The target, the Halobacterial output domain-containing protein from Halohasta (possibly one domain of it): MIEDLSPTPADSTGTQTHSFTPSADQSIDVSIIRAVASVSGVDPLSLEPRLYDVVDPDALKRLLNSASSEMRITFLFGVYEVSVTGDGHIFVRDDTTAVQ

The starting minibinder: SPLIKLEPEIYLNGKDVFIVLRSKNFVYYYRYRFEDGKFKLIEVKKYKDENVKPKDVVELIKENPIGLPKEILEIIKEQ

Co-folded model of the target and the binder:
Amino acid sequence: MIEDLSPTPADSTGTQTHSFTPSADQSIDVSIIRAVASVSGVDPLSLEPRLYDVVDPDALKRLLNSASSEMRITFLFGVYEVSVTGDGHIFVRDDTTAVQ
Amino acid sequence: SPLIKLEPEIYLNGKDVFIVLRSKNFVYYYRYRFEDGKFKLIEVKKYKDENVKPKDVVELIKENPIGLPKEILEIIKEQ
């Protein structure tokens, strides 16, 4: 129902979002992979799916290189929701429904 | 000046970029595909509960023929 679009600030207690600051020593692609691997607890080299199986890295970089700092680009990476801002901050939301 | 305070939701899936603009009365949906170093518009969908005519939005649309905020267009200025 559209009528229930009121913010459910809901003291949202079920969702964990992990934030990562940009690193000058890494490309954004590597930073995203390491962020997701860190949240999932696996070696970045073993991470599946591969980043560029779910997004085109060139398209992502093109958007981010032209983005204002407040622009946020979101995609699904396996069972995680990943957002990247124009200034390179990364947010990974751990979805508890991802049990299976 | 006619500023529209729409916060775009931008989603990326493969080579496709999805931009969703929401307000109380309408939702605009744009799909672009990244090909040959450019974003090309593939699909536009609009949901209107009524014939809303936001004059401020109309002015922005006249300057941006595909109806996107200027900031978004600057990112996709391969057109």

The target's site combines a strand (R72 to F75), a helical face including D58, A59, L60, R62 and L63, and loop residues such as D56, S68 and M71. All structures and binding effects here are computed, not measured. Each variant adds binder mutations to the template, the best design so far, and is compared with it.

Problem 1. Does K15R with F39L leave affinity intact?

Solution. No, predicted affinity drops. In a binder loop, arginine still touches target D56 but loses lysine's salt bridge. On strand 4, leucine loses the phenyl ring's contacts with target A59, R62 and L63. Either loss could be responsible.

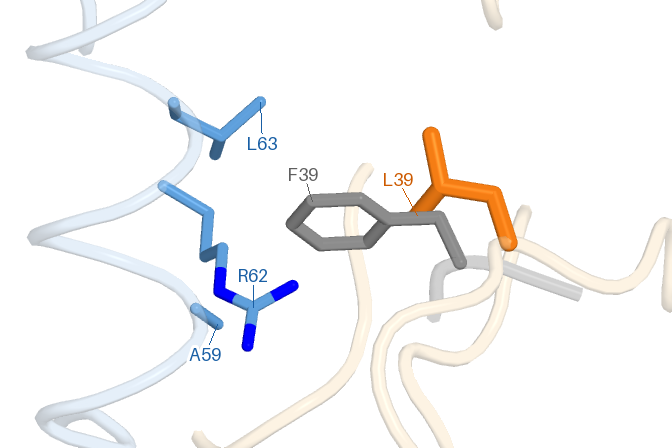
F39L beside target A59, R62 and L63, with the old side chain gray, the new orange and target residues blue. Throughout, dashed lines are the polar contacts of just the one model drawn; some don't hold up in repeat predictions, and the text doesn't count them.

Problem 2. Should I prioritize F39L with E71K?

Solution. No, modelled binding falls. Binder L39 only grazes target L63, and the pose shifts. Binder position 71, on helix 2, has no steady contact before or after. Two setbacks with F39L suggest the ring matters, though neither isolates it.

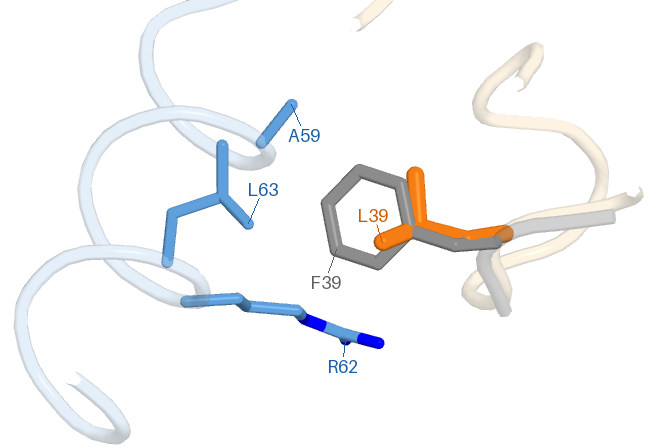
F39L with target A59, R62 and L63.

Problem 3. Do L6I, V27T and E78K improve complementarity?

Solution. No, predicted binding is about unchanged, so the template stays. These positions, on strand 1, strand 3 and helix 2, have no lasting target contact in either form.

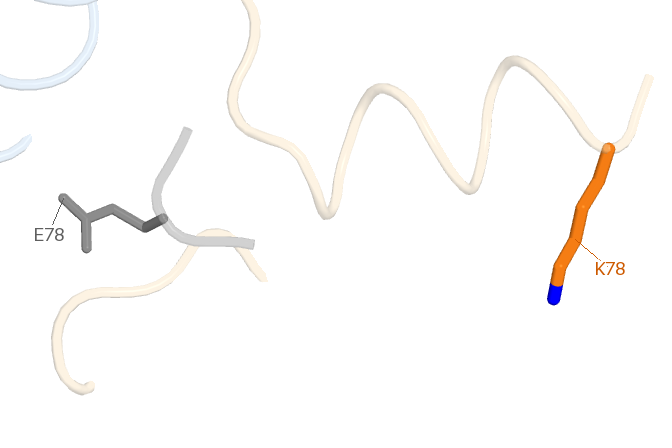
E78K, with the old binder overlaid on the new pose and no target residue nearby.

Problem 4. Might K15Y, E71P and E78D together weaken binding?

Solution. Yes, poorer binding is expected. Tyrosine rests against target D56 but has no positive charge for a salt bridge. That loss may outweigh new contacts from binder P71 to target S66 and A67, and from binder F34 to target D56. Binder position 78 remains uninvolved.

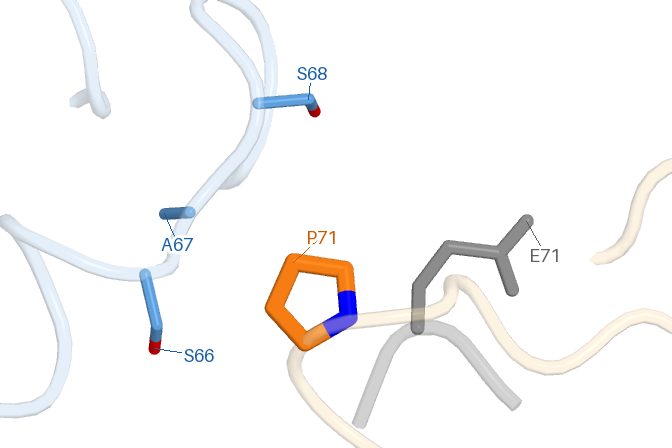
E71P with target S66, A67 and S68, the old binder overlaid on the new pose.

Problem 5. Does Y11N with G14K leave affinity intact?

Solution. Yes, computed affinity is similar, and the template stays. On strand 1, asparagine keeps little of tyrosine's contact with target T74. Binder loop position 14 still hydrogen-bonds to target V54 and D56 through its backbone, which may explain why lysine is tolerated. New contacts from binder G67 and P69 may also compensate.

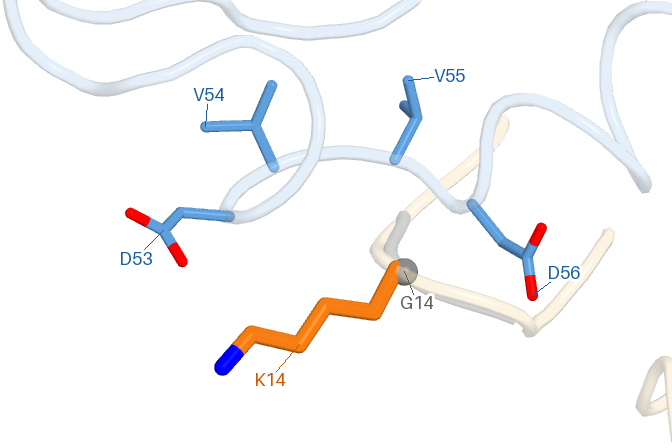
G14K with target D53, V54, V55 and D56.

Problem 6. Should I prioritize L12I with F39G?

Solution. No, predicted binding falls sharply, and no reliable pose emerges. In the template, binder L12 on strand 1 nestles against target V55 and L60. Isoleucine branches closer to the backbone, while glycine removes the binder's F39 ring, so two hydrophobic anchors are plausibly disturbed at once.

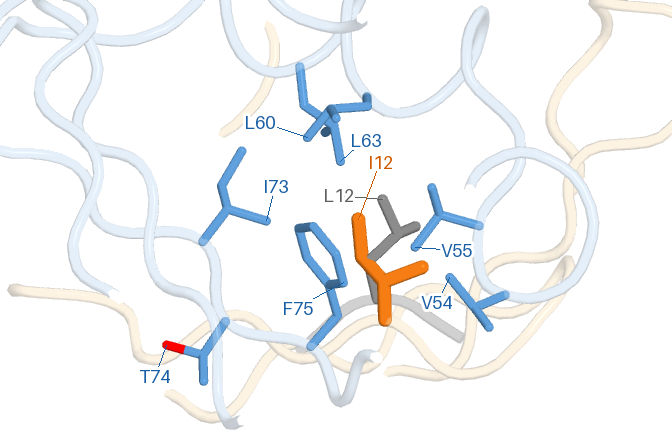
L12I among target residues including V55, L60, L63 and I73.

Problem 7. Does L12G with I75A improve complementarity?

Solution. No, modelled binding worsens greatly, and the binder cannot be placed with confidence. Binder I75, on helix 2, has no steady target contact, making the lost leucine the likelier cause, although alanine could weaken the binder's own fold.

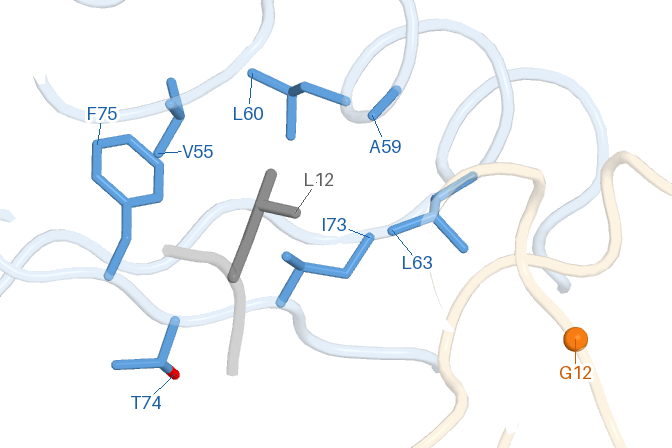
L12G laid onto the earlier pose, near target V55, L60, L63 and I73.

Problem 8. Might P8A with F34Y bind more poorly?

Solution. No, it is predicted to bind better and becomes the template. On strand 3, tyrosine keeps a ring against target D58 and A59, reaches D56, and adds hydrogen bonds to D58 and R62. Its hydroxyl seems suited to this charged patch. However, binder A8 on strand 1 now brushes target M71, and binder G67 and P69 gain contacts, so the credit cannot be assigned.

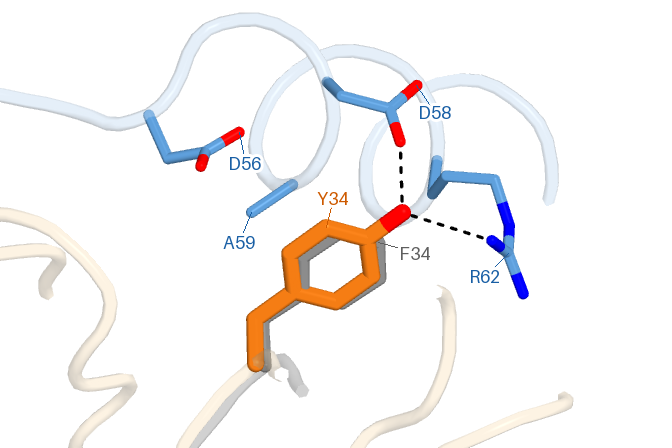
F34Y with target D56, D58, A59 and R62.

Problem 9. Does I10A with N64Q leave affinity intact?

Solution. No, predicted affinity drops. On strand 1, the smaller alanine loses target M71 but keeps I73 and adds a backbone hydrogen bond to R72. Binder position 64, on helix 1, has no steady contact. Binder L68 and P69 gain packing, perhaps too little to offset binder L12 losing target I73 and binder K70 losing its bonds to target S66.

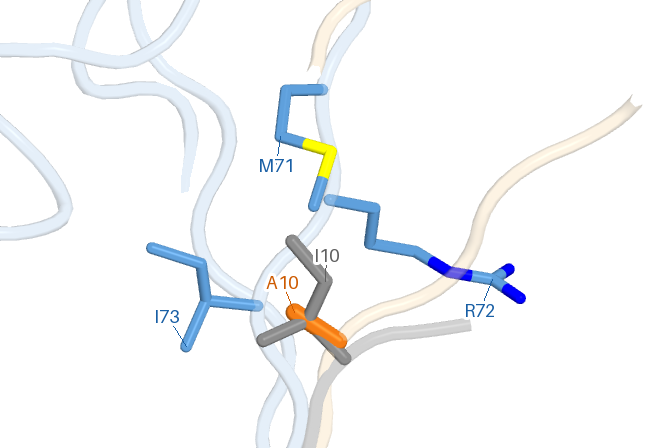
I10A with target M71, R72 and I73.

Problem 10. Should I prioritize L68V with E71K?

Solution. No, computed binding falls. In this template, binder E71 forms a salt bridge with target R62, which lysine cannot. The shorter valine loses light loop contacts with target S66, A67 and M71. The pose shifts and binder G67 and P69 lose contacts, possibly through either mutation.

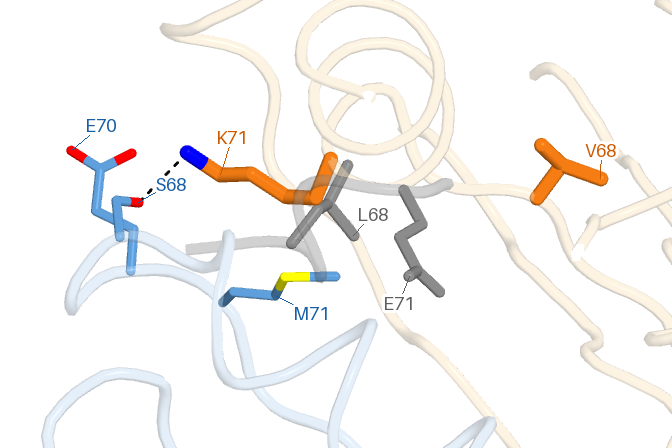
E71K and L68V with target S68, E70 and M71, the old binder overlaid on the new pose.

Problem 11. Does I10A with P65G improve complementarity?

Solution. Yes, predicted binding improves, and both mutations join the template. Alanine makes the same contacts as in Problem 9, so the partner mutation appears to decide the outcome. Glycine, free of proline's ring, may let the binder's loop adjust: its backbone now hydrogen-bonds to target S68, while binder G67 loses its bond there. Binder P69 gains target S66, though binder F39 loses target A59 and L63.

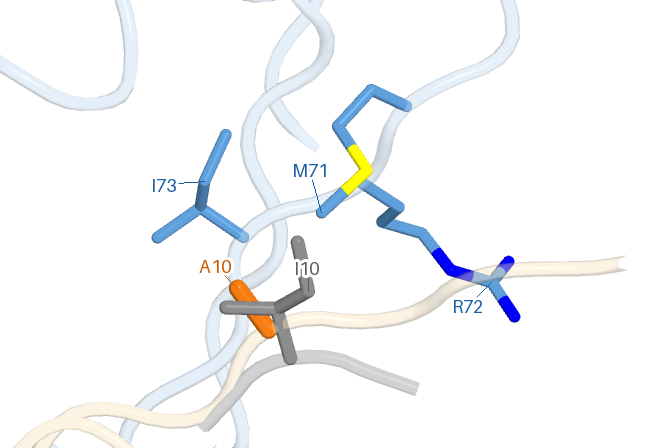
I10A beside target M71, R72 and I73.

Problem 12. Might Y34M, F39D and N64K together weaken binding?

Solution. Yes, far poorer binding is expected, with no dependable pose. Both binder rings lying against target R62 disappear, and aspartate brings negative charge toward a surface bearing target D56 and D58. These changes probably matter more than replacing binder N64, which only skims target E70.

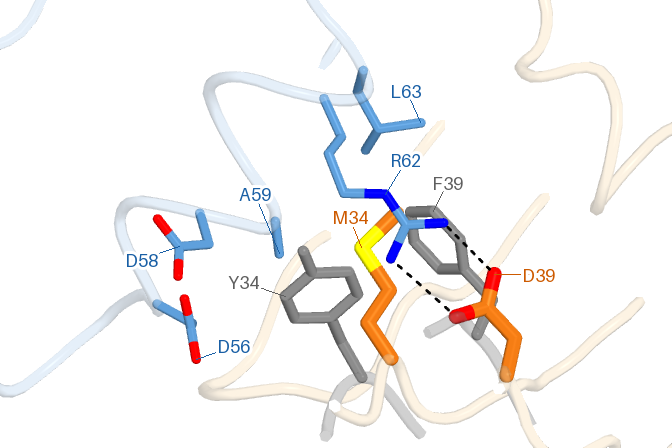
Y34M and F39D with target D56, D58, A59, R62 and L63.

Problem 13. Do A8L, L12A and P69A leave affinity intact?

Solution. No, predicted affinity drops steeply. Binder A12 keeps its backbone bond to target T74 but loses V55, L60, L63 and I73. In the loop, binder A69 trades packing against target L63 and S66 for a backbone bond to S66, while binder L8 scarcely reaches target M71. Backbone bonds apparently cannot replace so much nonpolar contact.

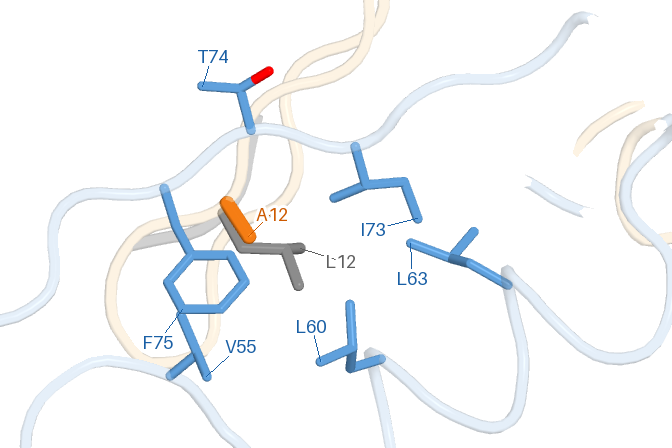
L12A with target V55, L60, L63, I73, T74 and F75.

Problem 14. Should I prioritize K45F with K77E?

Solution. There is no particular reason to: modelled binding is about the same, and the template stays. These positions, on strand 4 and helix 2, do not steadily engage the target before or after.

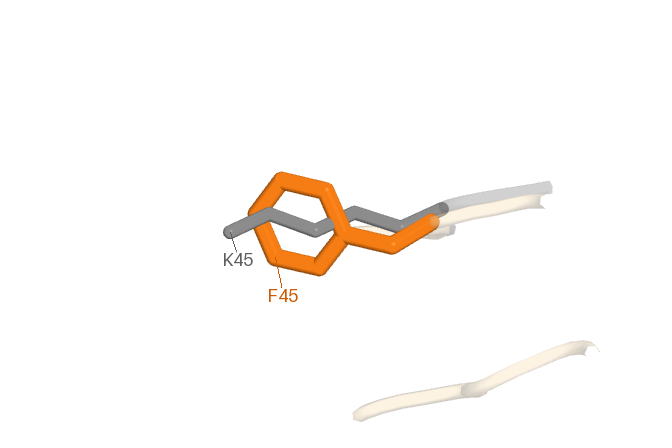
K45F, with no target residue close enough to draw.

Problem 15. Does E71K with I72L improve complementarity?

Solution. No, predicted binding worsens greatly. The salt bridge to target R62 disappears, and the shifted pose puts lysine near the like charge of target R93. Neighbouring binder position 72 loses a faint contact with target L63, and binder G65 and P69 lose contacts, although binder F39 regains some. Charge reversal is a plausible cause, but is never tested alone.

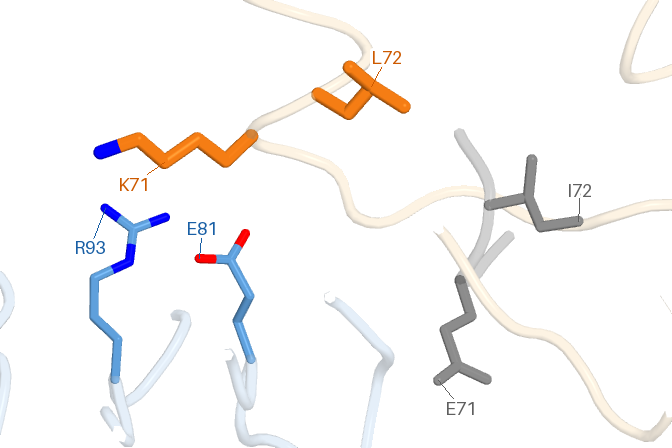
E71K and I72L with target E81 and R93, the old binder overlaid on the new pose.

Problem 16. Might N64Q, K70E and K77E together weaken binding?

Solution. No, better binding is expected, and all three join the template. None of these new helix residues steadily touches the target, so their own contacts do not explain the gain. The effect may be indirect: binder loop residue I66 gains backbone hydrogen bonds to target S68 and packing against target M71.

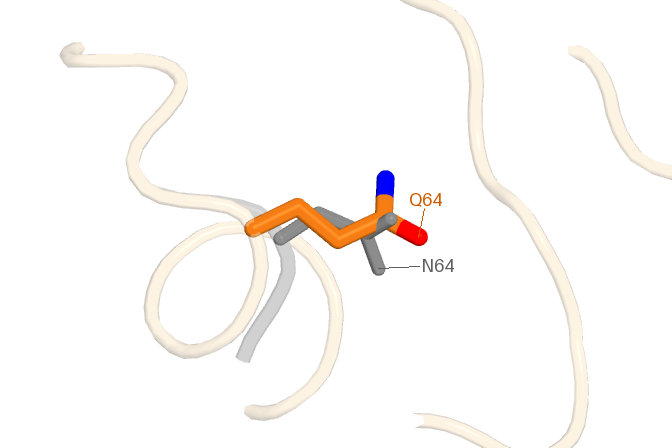
N64Q, with no target residue close enough to draw.

Problem 17. Does N13K with Y32F leave affinity intact?

Solution. Yes, predicted affinity is similar, and the template stays. Binder position 13, on strand 1, still just brushes target V54, and position 32, on strand 3, remains uninvolved. Binder Y34 loses contact with target D56 at no evident cost.

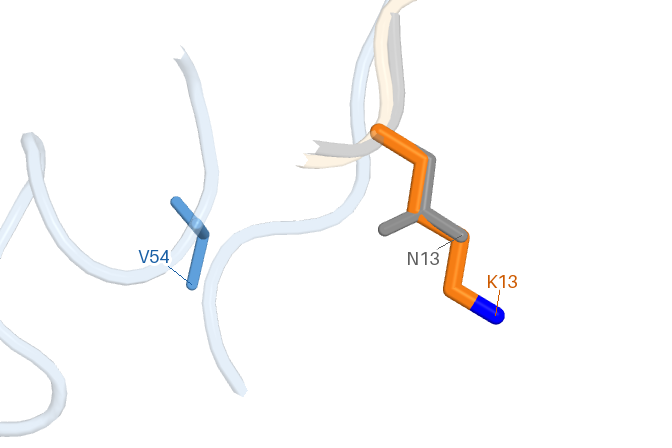
N13K with target V54.

The best design comes from Problem 16 and carries P8A, I10A, F34Y, N64Q, P65G, K70E and K77E. It is predicted to bind far better than the start, with a confidently modelled interface.

Its sequence: SPLIKLEAEAYLNGKDVFIVLRSKNFVYYYRYRYEDGKFKLIEVKKYKDENVKPKDVVELIKEQGIGLPEEILEIIEEQ

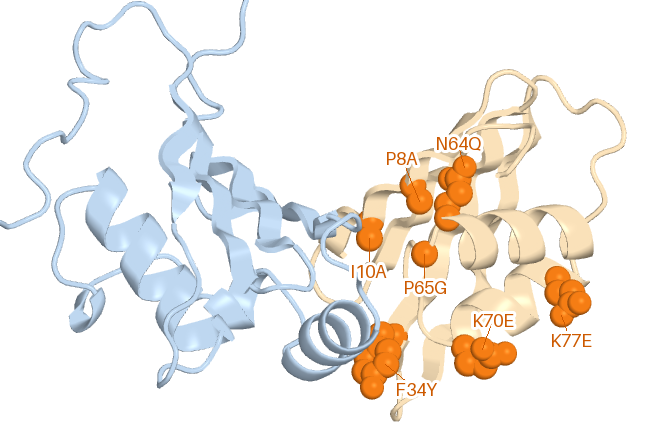
The final complex, with the target pale blue, the binder pale orange and side chains that differ from the start as orange spheres.

The predictions favor a binder whose backbone pairs with target R72 and T74 through positions 10 and 12, and with target V54 and D56 through position 14. They favor leucine at binder 12 against target V55, L60, L63 and I73, and aromatic rings at binder 34 and 39 against the helical face. Two salt bridges accompany these: binder K15 to target D56, and binder E71 to target R62. In the binder's loop, G65 and I66 offer backbone bonds to target S68, while nonpolar I66, L68 and P69 cover target M71 and L63.

Because mutations always come in combination, individual roles remain inferences. With that caveat, the predictions favor avoiding changes that shrink or reshape binder L12, remove either aromatic ring, or replace binder K15 or E71.